# Substitutions in a minibinder against an iron (III) ABC transporter periplasmic binding protein

An exposed strand edge poses a double chemical problem: a binder must satisfy its backbone hydrogen bonds while fitting side chains among the charged and nonpolar groups on either side. Here that edge belonged to the iron (III) ABC transporter periplasmic binding protein from Pseudomonadota.

Target sequence: MTHSPWSAAGKKRLNELPKPAAGTRPLKVFVYDSGEDKPFTSGKYAMPTAIIEAAGGKNVMEAVDTSWGTTSWESVAATEPDFIILLDYQTGSGADALRHFLENHPLMKLTPAVQHHRYLKLQYAELTPGPANVDAVEKLARAMYPSTAK

Starting minibinder, 65 residues: SNNDDEMKLEVEFIDKDGKTQKITATGLEMDSAEPDYATFTYEEDGKEKTIKLSEDDIISMKYIN

Predicted starting complex, target first:
């Protein structure tokens, strides 16, 4: 707890988000930015880790001592992600191409996230430091922990 | 790691005919470009199906075991 990435107003909004029931393990989240031979993803020091934690989840790559980088599909699959953030770079098929690749990848297709189609499509600007980060936390929390009633 | 029943959602909603329906969804996809919509995956008669619902048509969602 050396430094919070959130302003006072941001903390207030985050405290108002739906939370998983006490004692529930955090959902494991994989961030899929790009890459087919090897995934490009977010590690310990990138903004997505802070966003995922604020939404009540756990970044499957948080143990990797880096910001953004590549890893192996074997490493990602072994974490058994419950939920996948897909970067939706516009033009062409974007996030749908990423989802299609995962659903046909021999290891990733077996993960809980892919078996259950648990996805959130986000834009790059929502996952890098900037004004949209609290909005991204809210969107992710709604996707991972849907509220019970309107 | 094969406990796929932990993440089931009971979704109650109003269908296109204005009738209340309920599904047990095993999957959820959302898109930040369409924040008022959610696409659910569920099984019916042994077949996987999807339904895209407006937030306005969703009465409730809750996790069940």

All structures and outcomes here were computed, and none was tested experimentally.

At the start, binder L28, M30 and S32, in and just after the second strand, paired with the backbone of target H117, Y119 and K121. Each trial was made from, and compared with, the best design so far, called the parent.

## Trial 1: M to E at position 7, T to S at position 41

Binder loop residue M7 lay against target L27 and R118, with a backbone hydrogen bond to the latter. T41, in the third strand, touched target H117. When both substitutions were introduced, predicted binding weakened, and the parent stayed.

The variant could not be placed reliably. Putting a charge where methionine had packed may have been costly, but the two substitutions were not separated.

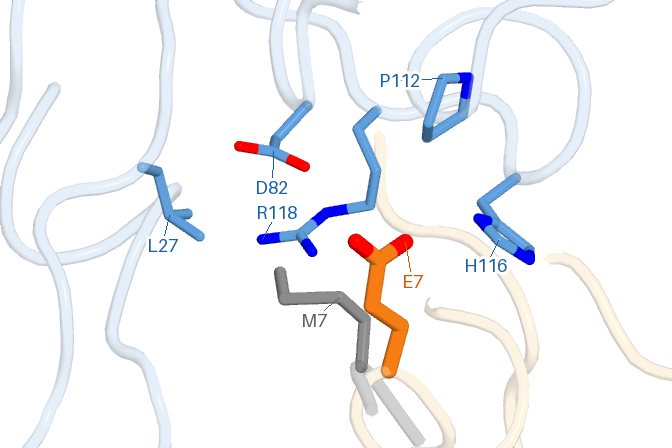
M to E at position 7 near target L27 and R118, with the old side chain gray, the new one orange and target residues blue. In every panel, a dashed line is a polar contact in that particular model; the text goes by what most predictions agree on, which may be fewer bonds.

## Trial 2: E to D at position 55

Binder E55, in a loop, formed a salt bridge with target R142. Once aspartate was in the sequence, computed affinity was essentially unchanged, and the parent was retained.

D55 kept the bridge and added a backbone hydrogen bond to target K150. The shorter acid apparently served about equally well.

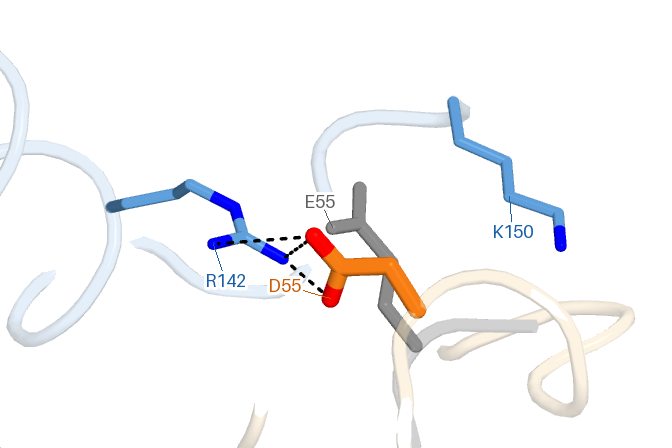
E to D at position 55, with target R142 and K150.

## Trial 3: M to V at position 7, E to Y at position 48

Binder M7 contacted target L27 and R118, while E48, in the fourth strand, hydrogen-bonded to target H117. Carrying both substitutions, the design was predicted to bind more weakly and was dropped.

No dependable complex emerged. Valine is nonpolar but lacks methionine's reach, which may have mattered, although the bulky tyrosine could equally have been responsible.

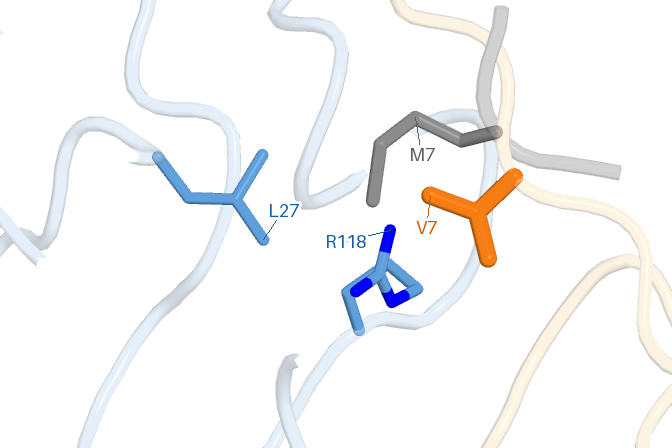
M to V at position 7, with target L27 and R118.

## Trial 4: K to F at position 8, E to G at position 29

Binder loop residue K8 only grazed target R118. E29, in the pairing strand, formed salt bridges with target R99 and K121 and rested on Y119, near the like-charged D96. When the pair was introduced, modelled binding weakened, so neither was kept.

The binding geometry was uncertain. Glycine removes the side chain and favors strands poorly, so it may have loosened the pairing, though the phenylalanine's share was unknown.

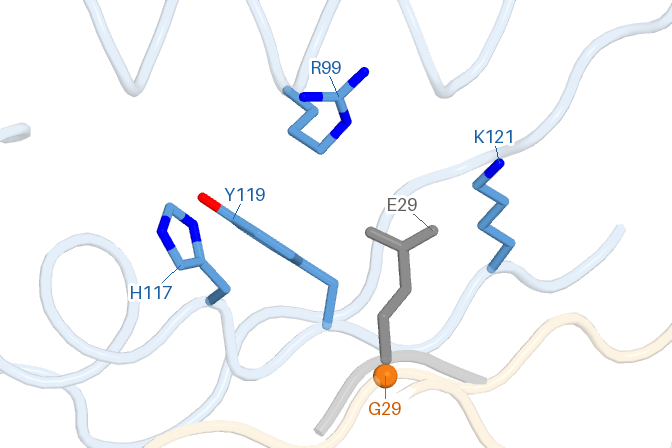
E to G at position 29, with target R99, Y119 and K121.

## Trial 5: E to H at position 48

Binder E48 offered a hydrogen bond to target H117. Once histidine was in place, predicted affinity stayed about level, and the parent remained.

H48 made no lasting contact, and binder M30 lost its packing against target R142. Neither lost interaction seemed essential.

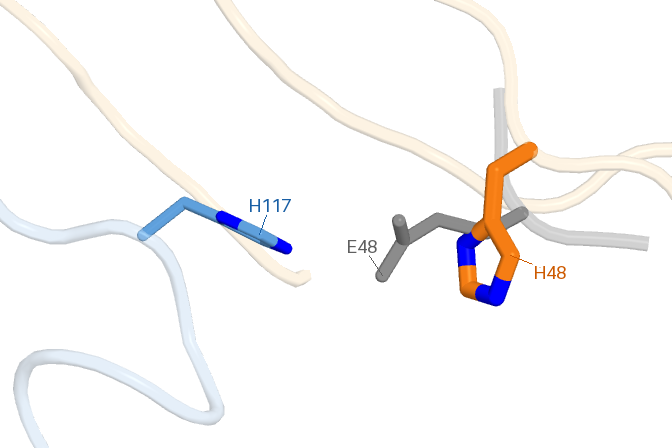
E to H at position 48, with target H117.

## Trial 6: E to V at position 29, E to H at position 48

Binder E29 bridged target R99 and K121 and touched Y119, while binder E48 bonded to target H117. Carrying both substitutions, the design was expected to bind much like the parent and was not adopted.

V29 still lay against target Y119 but made no salt bridges. H48 had no steady partner, and binder E55 lost its bridge to target R142. Valine suits strands, so backbone shape and packing may have mattered more at position 29 than negative charge.

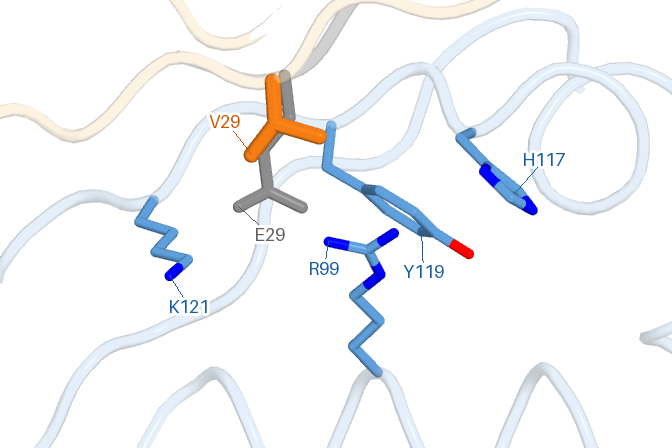
E to V at position 29, with target R99, Y119 and K121.

## Trial 7: A to Q at position 33, E to D at position 55

Binder loop residue A33 had no persistent contact, and E55 paired with target R142. When both substitutions entered, predicted binding improved, and this design became the parent.

Q33 packed against target Q123, while D55 held no steady contact. Because aspartate alone had been neutral, glutamine's longer reach was the likelier cause, though the two may have acted together.

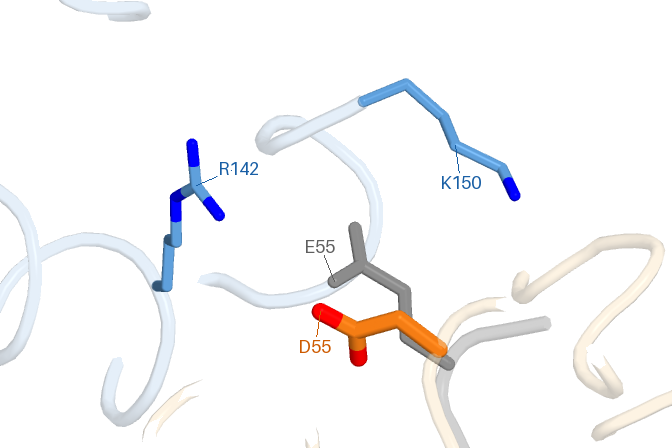
E to D at position 55, with target R142 and K150.

## Trial 8: E to R at position 29

Binder E29 paired with the positive side chains of target R99 and K121. Once arginine replaced it, computed affinity was far lower, and the substitution was discarded.

No reliable bound arrangement was found. Since neutral valine had been tolerated, charge repulsion or crowding was a better explanation than the lost salt bridges alone.

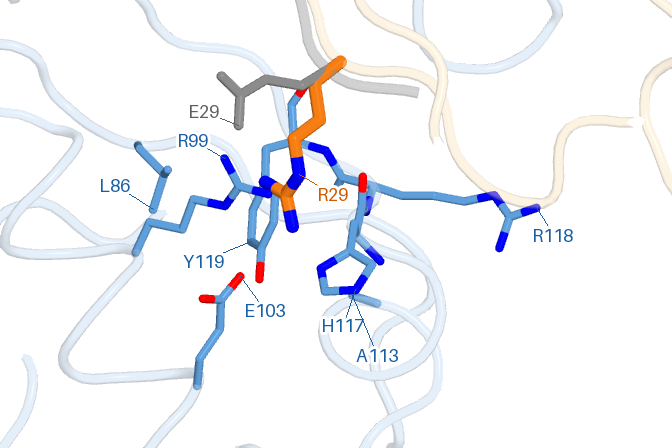
E to R at position 29, laid onto the parent's pose, with target R99, E103 and Y119.

## Trial 9: L to F at position 28, D to Q at position 31

In the binder's second strand, L28 paired with target H117 and Y119 and touched A143. Binder D31 lay against target K121, close to the like-charged D88. Carrying both substitutions, the design was a far weaker predicted binder, and the parent stood.

Its contacts could not be assigned. A rigid ring at position 28 might have pushed the strands apart, but an effect of the glutamine could not be excluded.

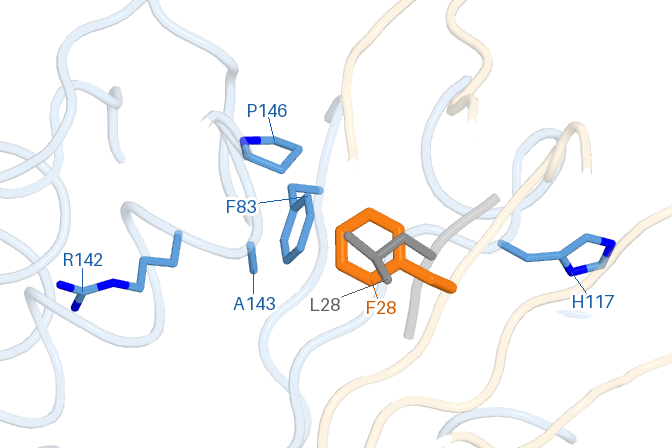
L to F at position 28, with target F83, H117 and A143.

## Trial 10: Q to F at position 33, E to V at position 48

Binder Q33 touched target Q123, and binder E48 hydrogen-bonded to target H117. When these nonpolar replacements were introduced, modelled binding weakened sharply, and both were dropped.

The complex was poorly defined. Histidine had been tolerated at position 48, so that lost hydrogen bond seemed an insufficient explanation. Phenylalanine may have suited its polar surroundings badly, or valine may have disturbed the binder.

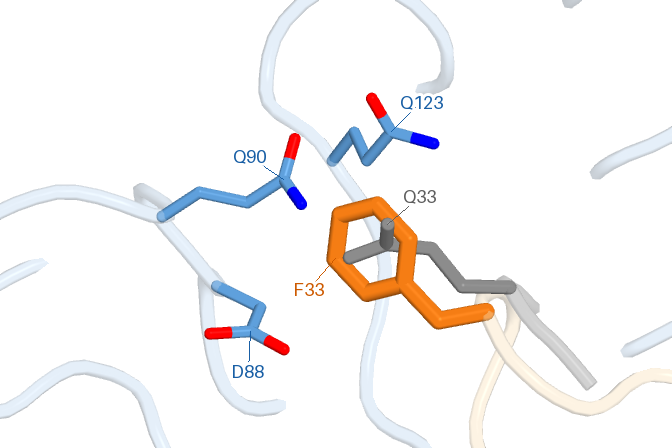
Q to F at position 33, with target D88, Q90 and Q123.

## Trial 11: G to H at position 27

Binder G27, in the second strand, lightly brushed target H116, H117 and R118. Once histidine was in the sequence, predicted affinity fell steeply, so glycine stayed.

The variant had no trustworthy placement. Probably there was little room for a side chain, or the backbone needed a conformation that glycine adopts most easily.

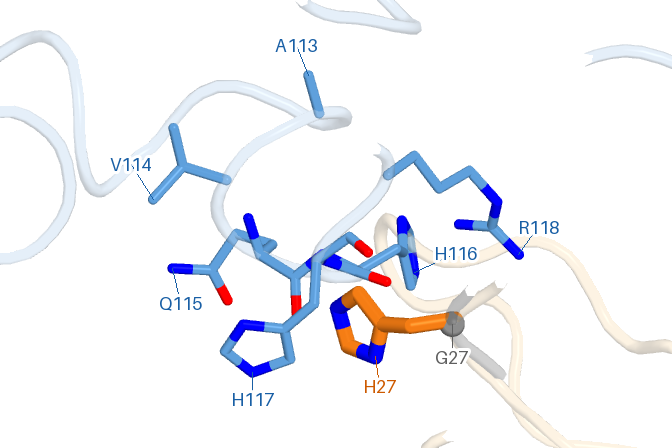
G to H at position 27, laid onto the parent's pose, with target H116, H117 and R118.

## Trial 12: L to I at position 28

Binder L28 rested on target A143 while pairing with H117 and Y119. Carrying isoleucine, the design was predicted to bind more strongly and became the parent.

I28 preserved the backbone bonds and packed against target F83. Isoleucine branches nearer the backbone and favors strands, so it plausibly improved the fit without adding bulk.

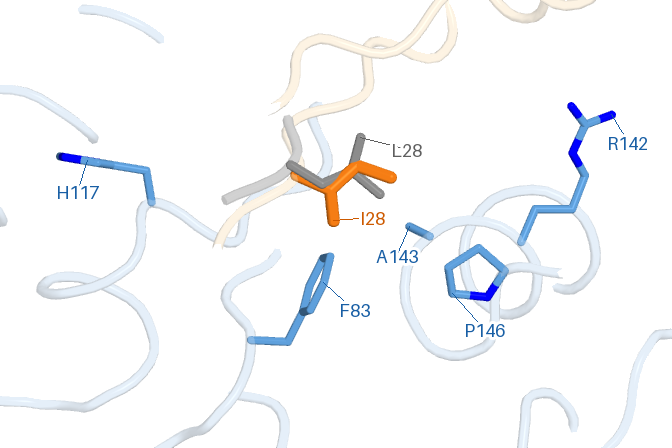
L to I at position 28, with target F83, A143 and P146.

## Trial 13: D to T at position 5

Binder D5, in the opening loop, had no steady partner on the target. When threonine was introduced, computed binding was essentially unchanged, and the parent was kept.

T5 was similarly unengaged, consistent with a position contributing little to the interface.

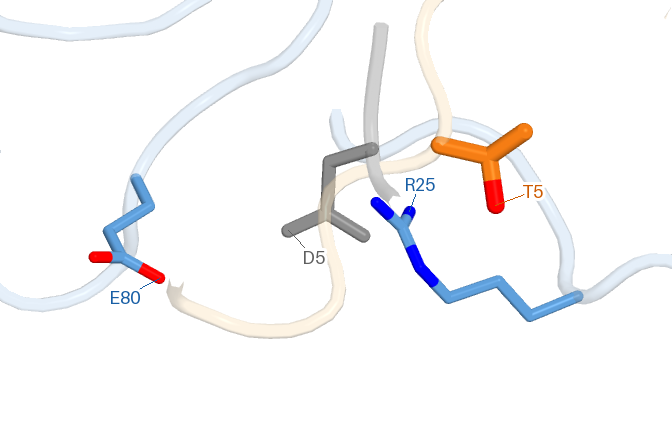
D to T at position 5, with target R25 and E80.

## Trial 14: E to A at position 6, S to E at position 60

Binder loop residue E6 had initially bridged to target R25 but held no stable contact in this parent. S60, in the fifth strand, skimmed target T148. Once both substitutions were present, predicted affinity rose, and both were carried forward.

A6 remained unengaged, and E60 scarcely reached target T148. The contacts did not explain the gain.

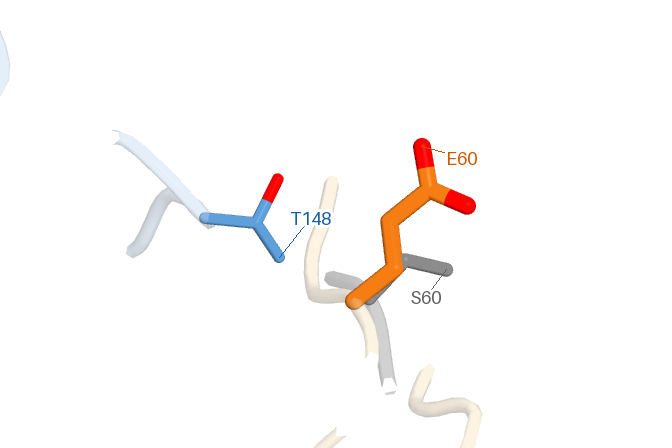
S to E at position 60, with target T148.

## Trial 15: K to T at position 22, Y to N at position 63

Binder K22, in the second strand, made no lasting contact. Y63, in the fifth, hydrogen-bonded to the backbone of target M144 and lay against Y145 and P146. Carrying both substitutions, the design was a stronger modelled binder and became the parent.

Neither new residue engaged the target steadily. Instead, binder A6 gained contact with target D82, and binder M7 shifted from target L27 and R118 to M144. Removing the ring may have made room for methionine, but neither substitution was tried alone.

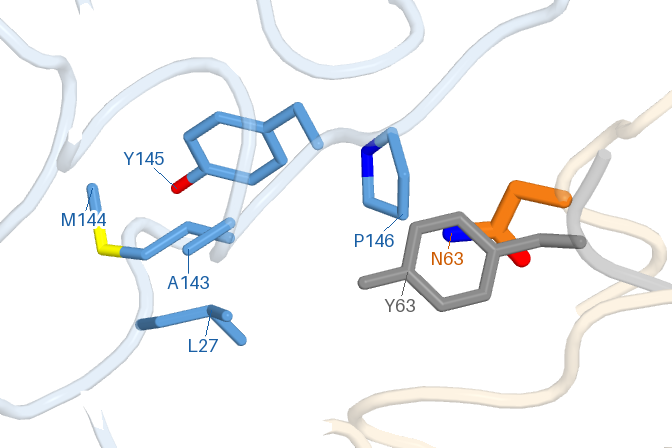
Y to N at position 63, with target M144, Y145 and P146.

## Trial 16: S to F at position 32

Binder loop residue S32 hydrogen-bonded to target E126 and the K121 backbone, and touched L122 and K139. When phenylalanine was introduced, predicted binding weakened greatly, and serine was retained.

F32 kept only the backbone pairing with target K121 and the L122 contact. Binder M7 returned from target M144 to R118, and binder M61 lost target S147. The ring probably fitted poorly where a small hydroxyl had satisfied polar partners.

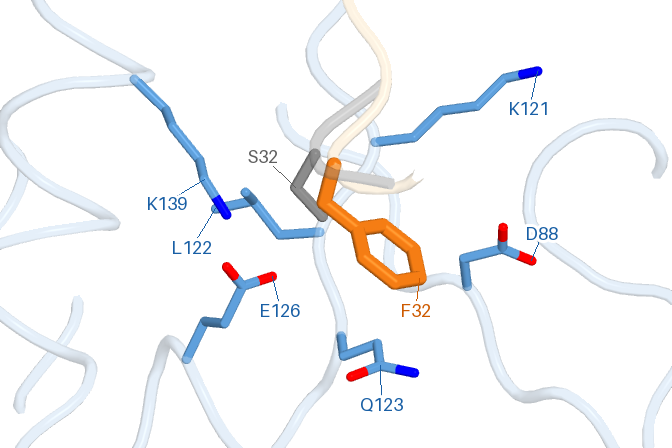
S to F at position 32, with target K121, L122, E126 and K139.

## The resulting design

The trial 15 design was best overall, with far better predicted binding than the start. It carried A6, T22, I28, Q33, D55, E60 and N63.

Final sequence: SNNDDAMKLEVEFIDKDGKTQTITATGIEMDSQEPDYATFTYEEDGKEKTIKLSDDDIIEMKNIN

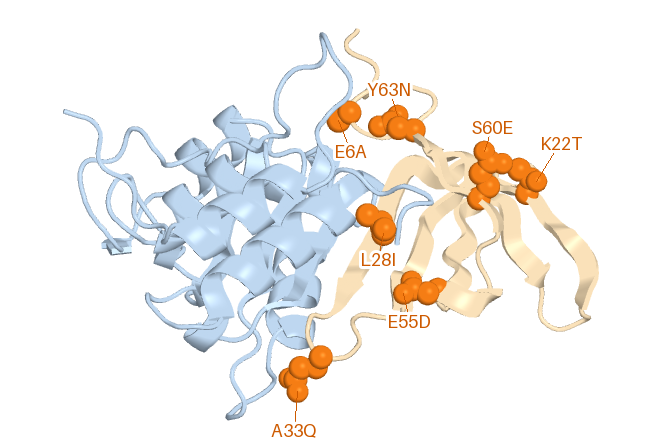
The final complex, with the target pale blue, the binder pale orange and side chains differing from the start as orange spheres.

## What the predictions favored

The predictions favored pairing binder positions 28, 30 and 32 with the backbone of target H117, Y119 and K121. Along that stretch, they preferred glycine at 27, isoleucine at 28 against target F83, serine at 32 beside target E126, and probably glutamine at 33 beside target Q123. Position 29 accommodated glutamate or valine against target Y119. Nonpolar binder residues M7, L9, M30 and M61 covered the patch around target F83, A143, M144 and P146, though of these only M7 was varied.

Binder positions 5, 48 and 55 tolerated the polar replacements tried singly. The clearest things to avoid were bulky side chains at 27 or 32 and arginine at 29. Paired substitutions argued more tentatively against aromatic rings at 28 or 33, glycine at 29, and short or charged residues at 7.